The target is a bacterial DUF309 domain-containing protein, and the sequence here may be just one domain of it. Its binding site is mostly helical, with glutamates beside a hydrophobic patch and loops adding further contacts.

Target sequence: MQLAVPRYSQKSFPKYRYVPSVHPHPIIDPKGHSYKKEEAKPEYLPHEKWKQNDLYLYGVDLFNNGYWWEAHEAWESIWLTTQKNDMEGQYLQGLIQFSAALLKLFSGNRKGFESLLREATKRLQFCLKEMAPHKMRHLMGLDLEDWLKKIDTFCSCLEPGEGEATDALHFTSFPALILES

Starting 70-residue minibinder: MVEEFIELLARIFGDSPKVVKYYMNKWLGADVDEIEVSLEELWDVFQYIKSKYGSDEDDREEVKEWLKSQ

All structures and outcomes here are model predictions, not experimental results.

At the start, binder helix 2 lies against target loop residues H25, I27, I28 and E39, and reaches E73, E76, W79 and L80. Binder helix 3 meets target H72, E76, W79 and Q97. Each variant is built on the running best and compared with it.

## V19A and Y23V

What happens when V19A and Y23V shrink two side chains in helix 2? The pair is computed to be strongly unfavorable. Binder V19 rested on target H25 and binder Y23 hydrogen-bonded to target E73. The variant cannot be placed reliably, and neither mutation can be singled out.

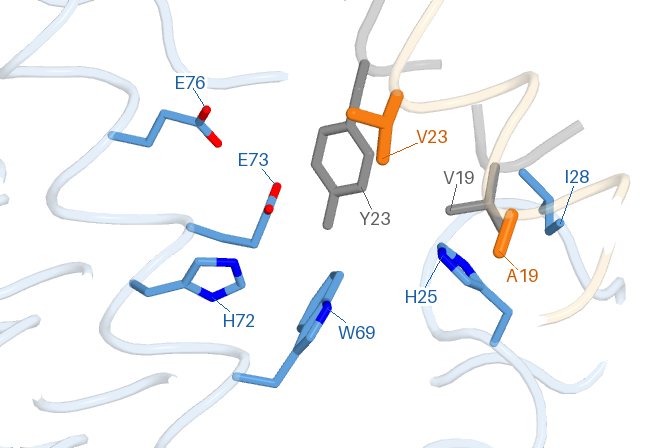
V19A and Y23V near target H25 and E73, with old side chains gray, new ones orange and target residues blue. In every panel, a dashed line is a polar contact in that particular model; the text goes by what most predictions agree on, which may be fewer bonds.

## S51N

How does S51N fare in helix 3? It is predicted to improve binding greatly, and becomes the running best. The serine made a backbone hydrogen bond with target Q97, while asparagine bonds to both Q93 and Q97. Its amide can donate and accept hydrogen bonds, which probably suits these glutamines.

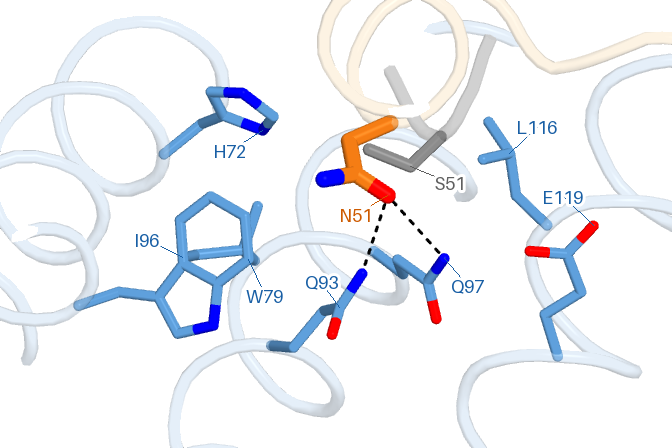
S51N beside target Q93 and Q97.

## Y48F

What does Y48F, the removal of a hydroxyl, do? The modelled interface holds about steady, and the running best keeps its tyrosine. Phenylalanine gives up a hydrogen bond to target E76 but still lies against E76 and W79, suggesting that the ring matters more than the bond.

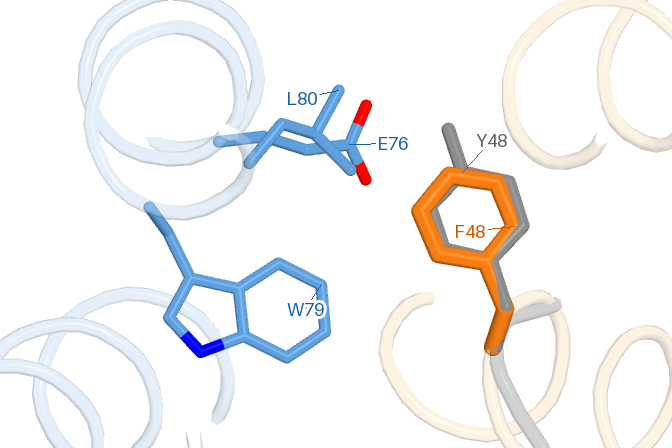
Y48F with target E76, W79 and L80.

## K18L and Y53W

Do K18L and Y53W help or hurt? Together they are predicted to impair binding severely. Leucine keeps the lysine's contact with target I28, and tryptophan extends the tyrosine's contact with target K104 to W69, A100 and L103. However, binder N51 loses its bond to target Q93, so the added bulk may disturb neighboring contacts.

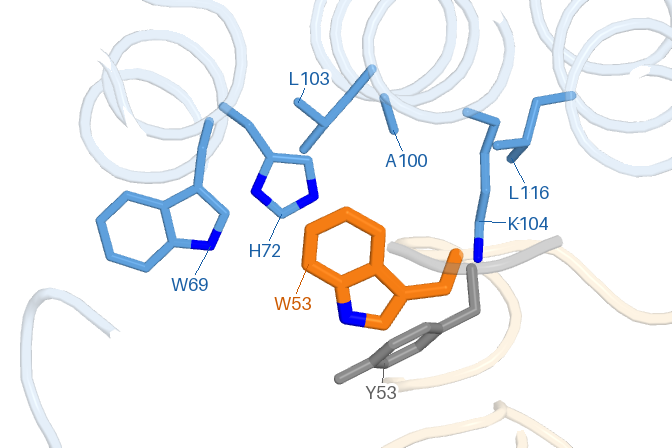
Y53W among target W69, A100, L103 and K104.

## Y48R

What if Y48R brings in a positive charge? The modelled interface deteriorates sharply. Arginine loses the tyrosine's contacts with target E76 and W79 and only grazes L80, while binder W27 also leaves target W79. Despite the nearby glutamate, this spot seems to prefer an aromatic ring.

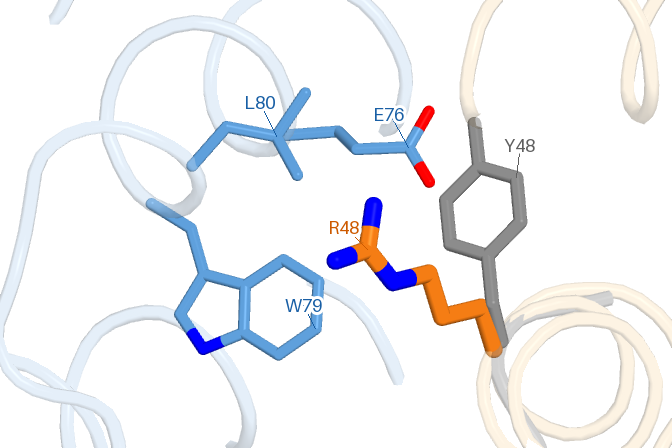
Y48R with target E76, W79 and L80.

## N51T

How does N51T, a swap between polar residues, compare? It is computed to be unfavorable. Threonine touches target Q97 but makes neither of asparagine's hydrogen bonds to Q93 and Q97, perhaps because its short, branched side chain lacks the reach.

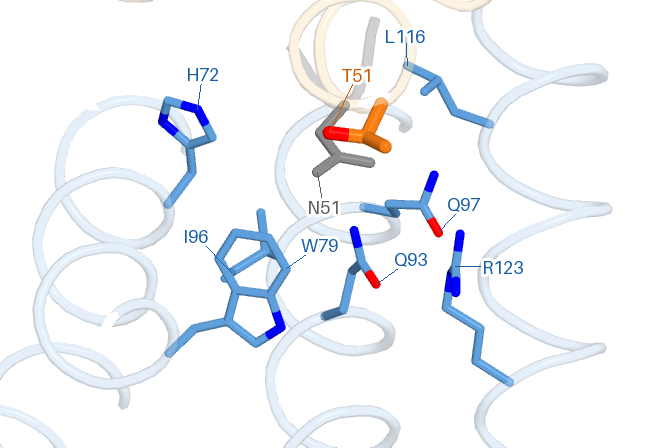
N51T beside target Q93 and Q97.

## Y22E

What is the effect of Y22E in helix 2? It is predicted to impair binding greatly. The tyrosine covered target H25, I27, I28 and E39 and hydrogen-bonded to E39. Glutamate keeps only the packing against target I28 and puts a negative charge near E39, probably adding repulsion to the loss of the ring.

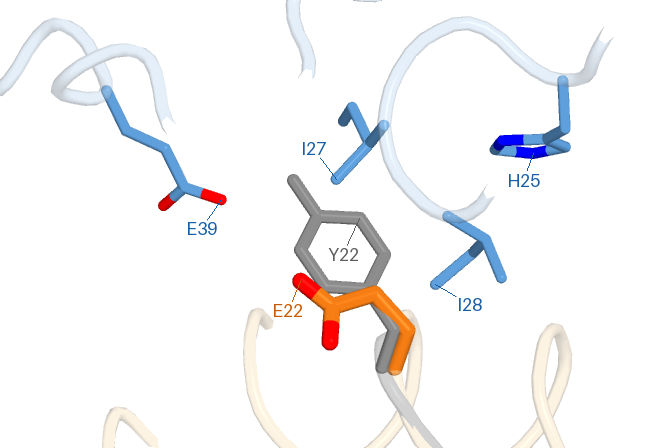
Y22E near target H25, I27, I28 and E39.

## K50H and G54M

What comes of pairing K50H with G54M? The result is computed to be highly unfavorable. Binder K50 only brushed target L116 and E119, as binder G54 did target S115 and L116. The variant has no dependable bound structure, which these faint contacts do not explain.

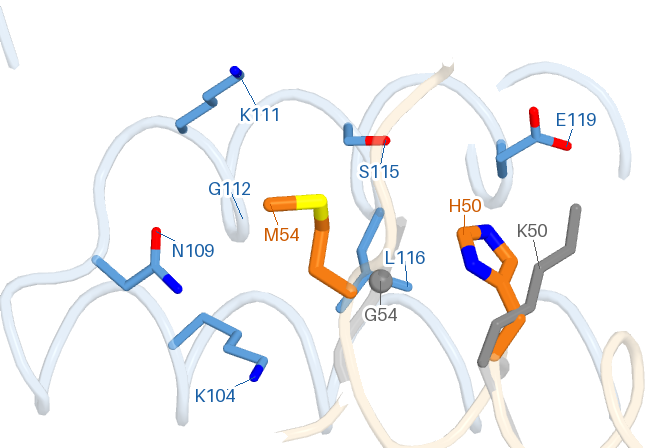
K50H and G54M near target S115, L116 and E119.

## Y23L

How does the design respond to Y23L? The mutation is predicted to impair binding severely. In the running best, the tyrosine hydrogen-bonds to target H25 and W69. Leucine's side chain cannot make such bonds, which may be why the binder's placement becomes uncertain.

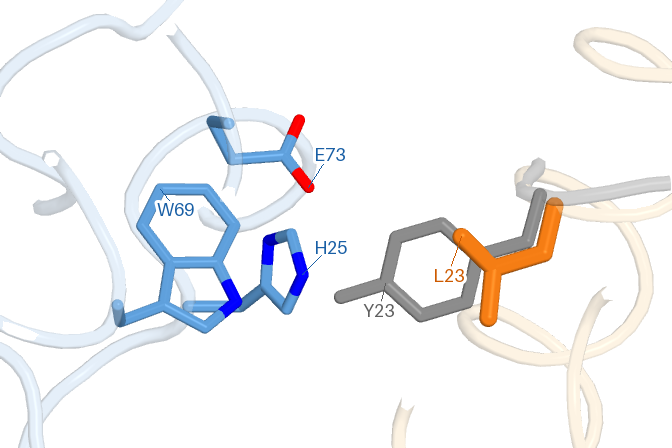
Y23L with target H25, W69 and E73.

## K26R and N51F

Where do K26R and N51F take the design? The modelled interface deteriorates badly. Arginine retains the lysine's salt bridges to target E73 and E76 and adds one to E39. Phenylalanine rests on target Q93, I96 and Q97 without asparagine's hydrogen bonds. That loss is a plausible cause, given N51T, although neither mutation is tested alone.

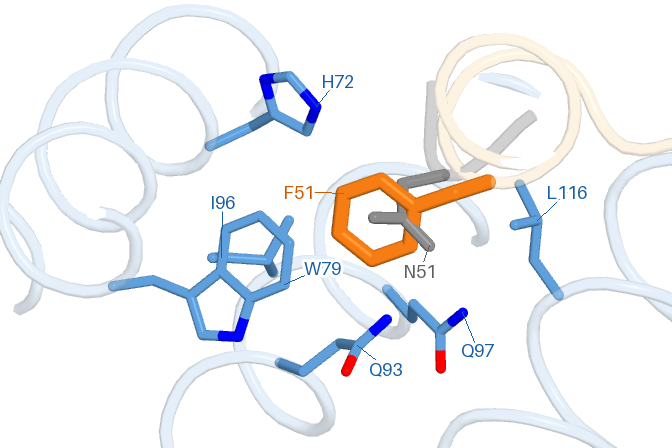
N51F beside target Q93, I96 and Q97.

## G29D and Y48F

What happens when G29D accompanies Y48F? The pair is computed to be favorable, and both enter the running best. The binder's loop glycine had no stable contact, whereas aspartate forms a salt bridge with target K41. Phenylalanine again stays against target E76 and W79 without the hydrogen bond. Since Y48F alone changed little, G29D probably supplies the gain.

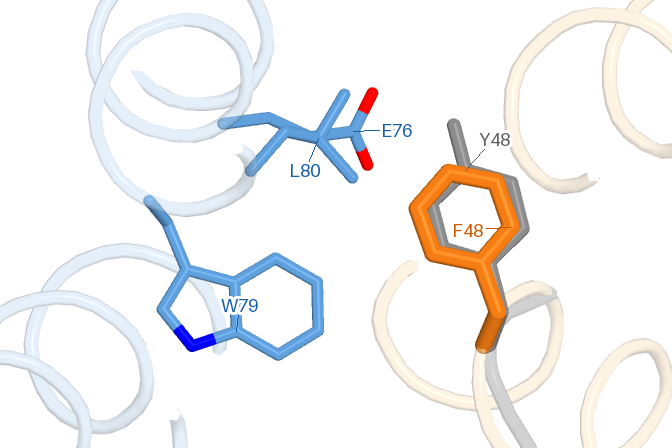
Y48F alongside target E76, W79 and L80.

## K18R, Y22T, K50I and Y53W

How do K18R, Y22T, K50I and Y53W fare together? They are predicted to impair binding heavily, and no trustworthy bound arrangement emerges. Binder K18 and Y53 had touched target I28 and K104, respectively. Y22T removes the ring lying on the target loops, and K50I removes a charge now paired with target E119. Either could matter, but the effects cannot be separated.

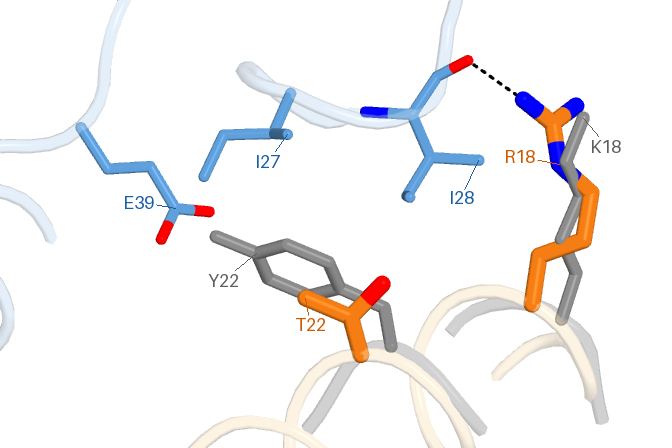
Y22T and K18R near target I27, I28 and E39.

## K52H and G54L

What about K52H with G54L? The modelled interface deteriorates greatly. Histidine still touches target H72 and hydrogen-bonds to E76, but lacks the lysine's bond to H72 and salt bridges to E73 and E76. Leucine reaches target K111 and G112, while binder K50 and Y53 lose their contacts. Lost charge pairing or a crowded loop could be responsible.

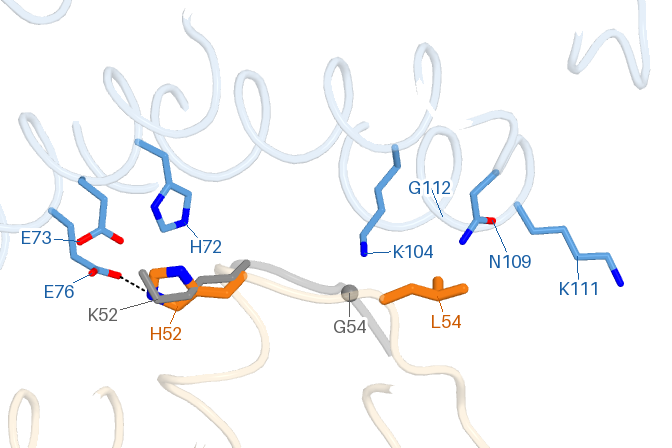
K52H and G54L with target H72, E73, E76, K111 and G112.

## Y23H, K50P, K52R and S55H

What follows from Y23H, K50P, K52R and S55H? The combination is computed to be strongly unfavorable. Binder R52 and H55 keep their predecessors' contacts, but binder H23 loses the bonds to target H25 and W69. Proline gives up the salt bridge to target E119 and may distort the binder's helix 3. Y23H and K50P are thus the likelier causes, though neither is isolated.

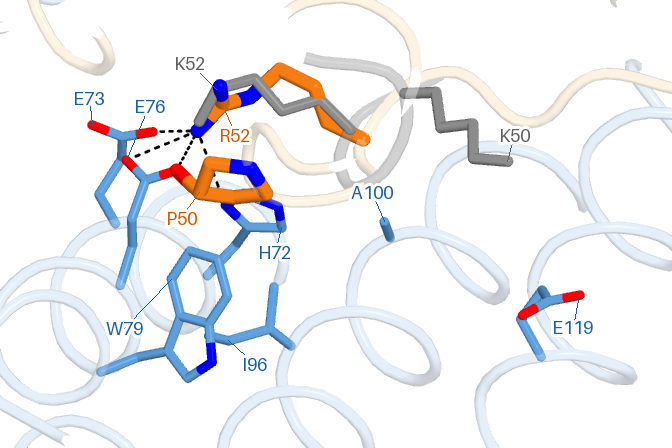
K52R and K50P near target H72, E73, E76 and E119.

## Y22H, S38T, L39D and S55A

What do Y22H, S38T, L39D and S55A do as a set? The modelled interface improves, and all four join the running best. Like tyrosine, histidine offers a ring to target I27 and I28 and a hydrogen bond to E39. Alanine preserves the backbone bond to target S115, and binder positions 38 and 39 make no lasting contact before or after. Binder Y23 switches from target H25 and W69 to E73. These contacts do not reveal which mutation helps.

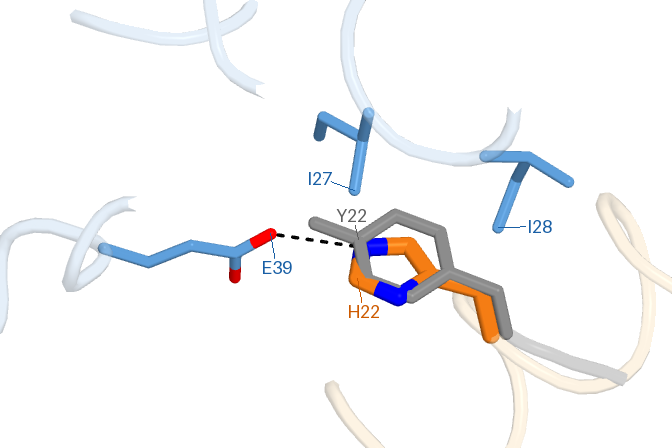
Y22H with target I27, I28 and E39.

## K18L

What does K18L do alone? It is predicted to leave binding about unchanged and is not carried forward. Leucine touches target I28 just as lysine does. This suggests that Y53W drove the earlier decline of the K18L and Y53W pair, although the surrounding design has since changed.

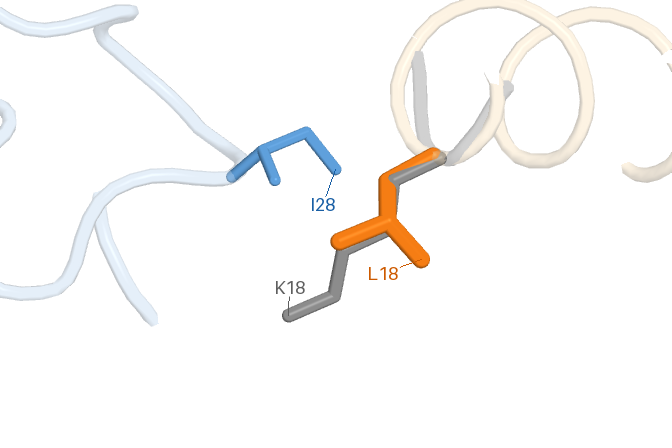
K18L beside target I28.

## The overall best

The best design carries Y22H, G29D, S38T, L39D, Y48F, S51N and S55A. Its interface is modelled with confidence and is computed to be far more favorable than the starting one.

Final sequence: MVEEFIELLARIFGDSPKVVKHYMNKWLDADVDEIEVTDEELWDVFQFIKNKYGADEDDREEVKEWLKSQ

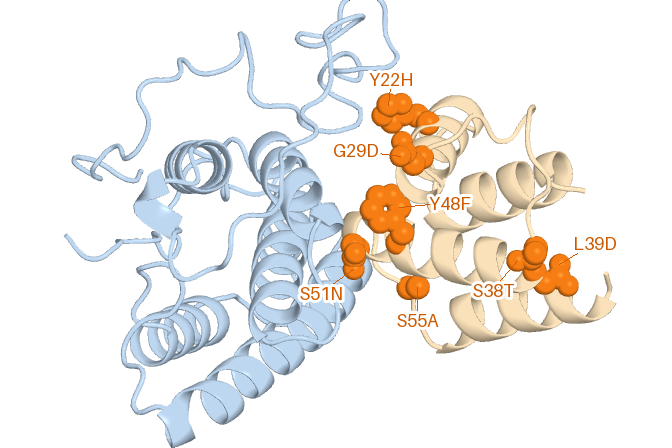
The final complex, with the target pale blue, the binder pale orange and side chains that differ from the start as orange spheres.

## What this target wants

Along binder helix 2, the predictions favor a ring that can hydrogen-bond at position 22, facing target I27, I28 and E39, and a tyrosine at binder position 23. The target's W79 and L80 patch is covered by aromatic residues at binder positions 27 and 48, and the latter needs no hydroxyl. At binder position 51, asparagine is the best residue tried, linking target Q93 and Q97.

The favored models also match charges. Binder K26 and K52 face the target's E73 and E76 patch, binder K50 pairs with target E119, and binder D29 and D56 meet target K41 and K111, respectively.

In the binder, the predictions argue against glutamate at 22, leucine at 23, arginine at 48 and threonine at 51. Tryptophan at 53, bulky residues at 54 and replacements for K50 also look risky, though they appear only in combinations. Added contacts do not seem to pay when they come at the expense of existing hydrogen bonds and salt bridges.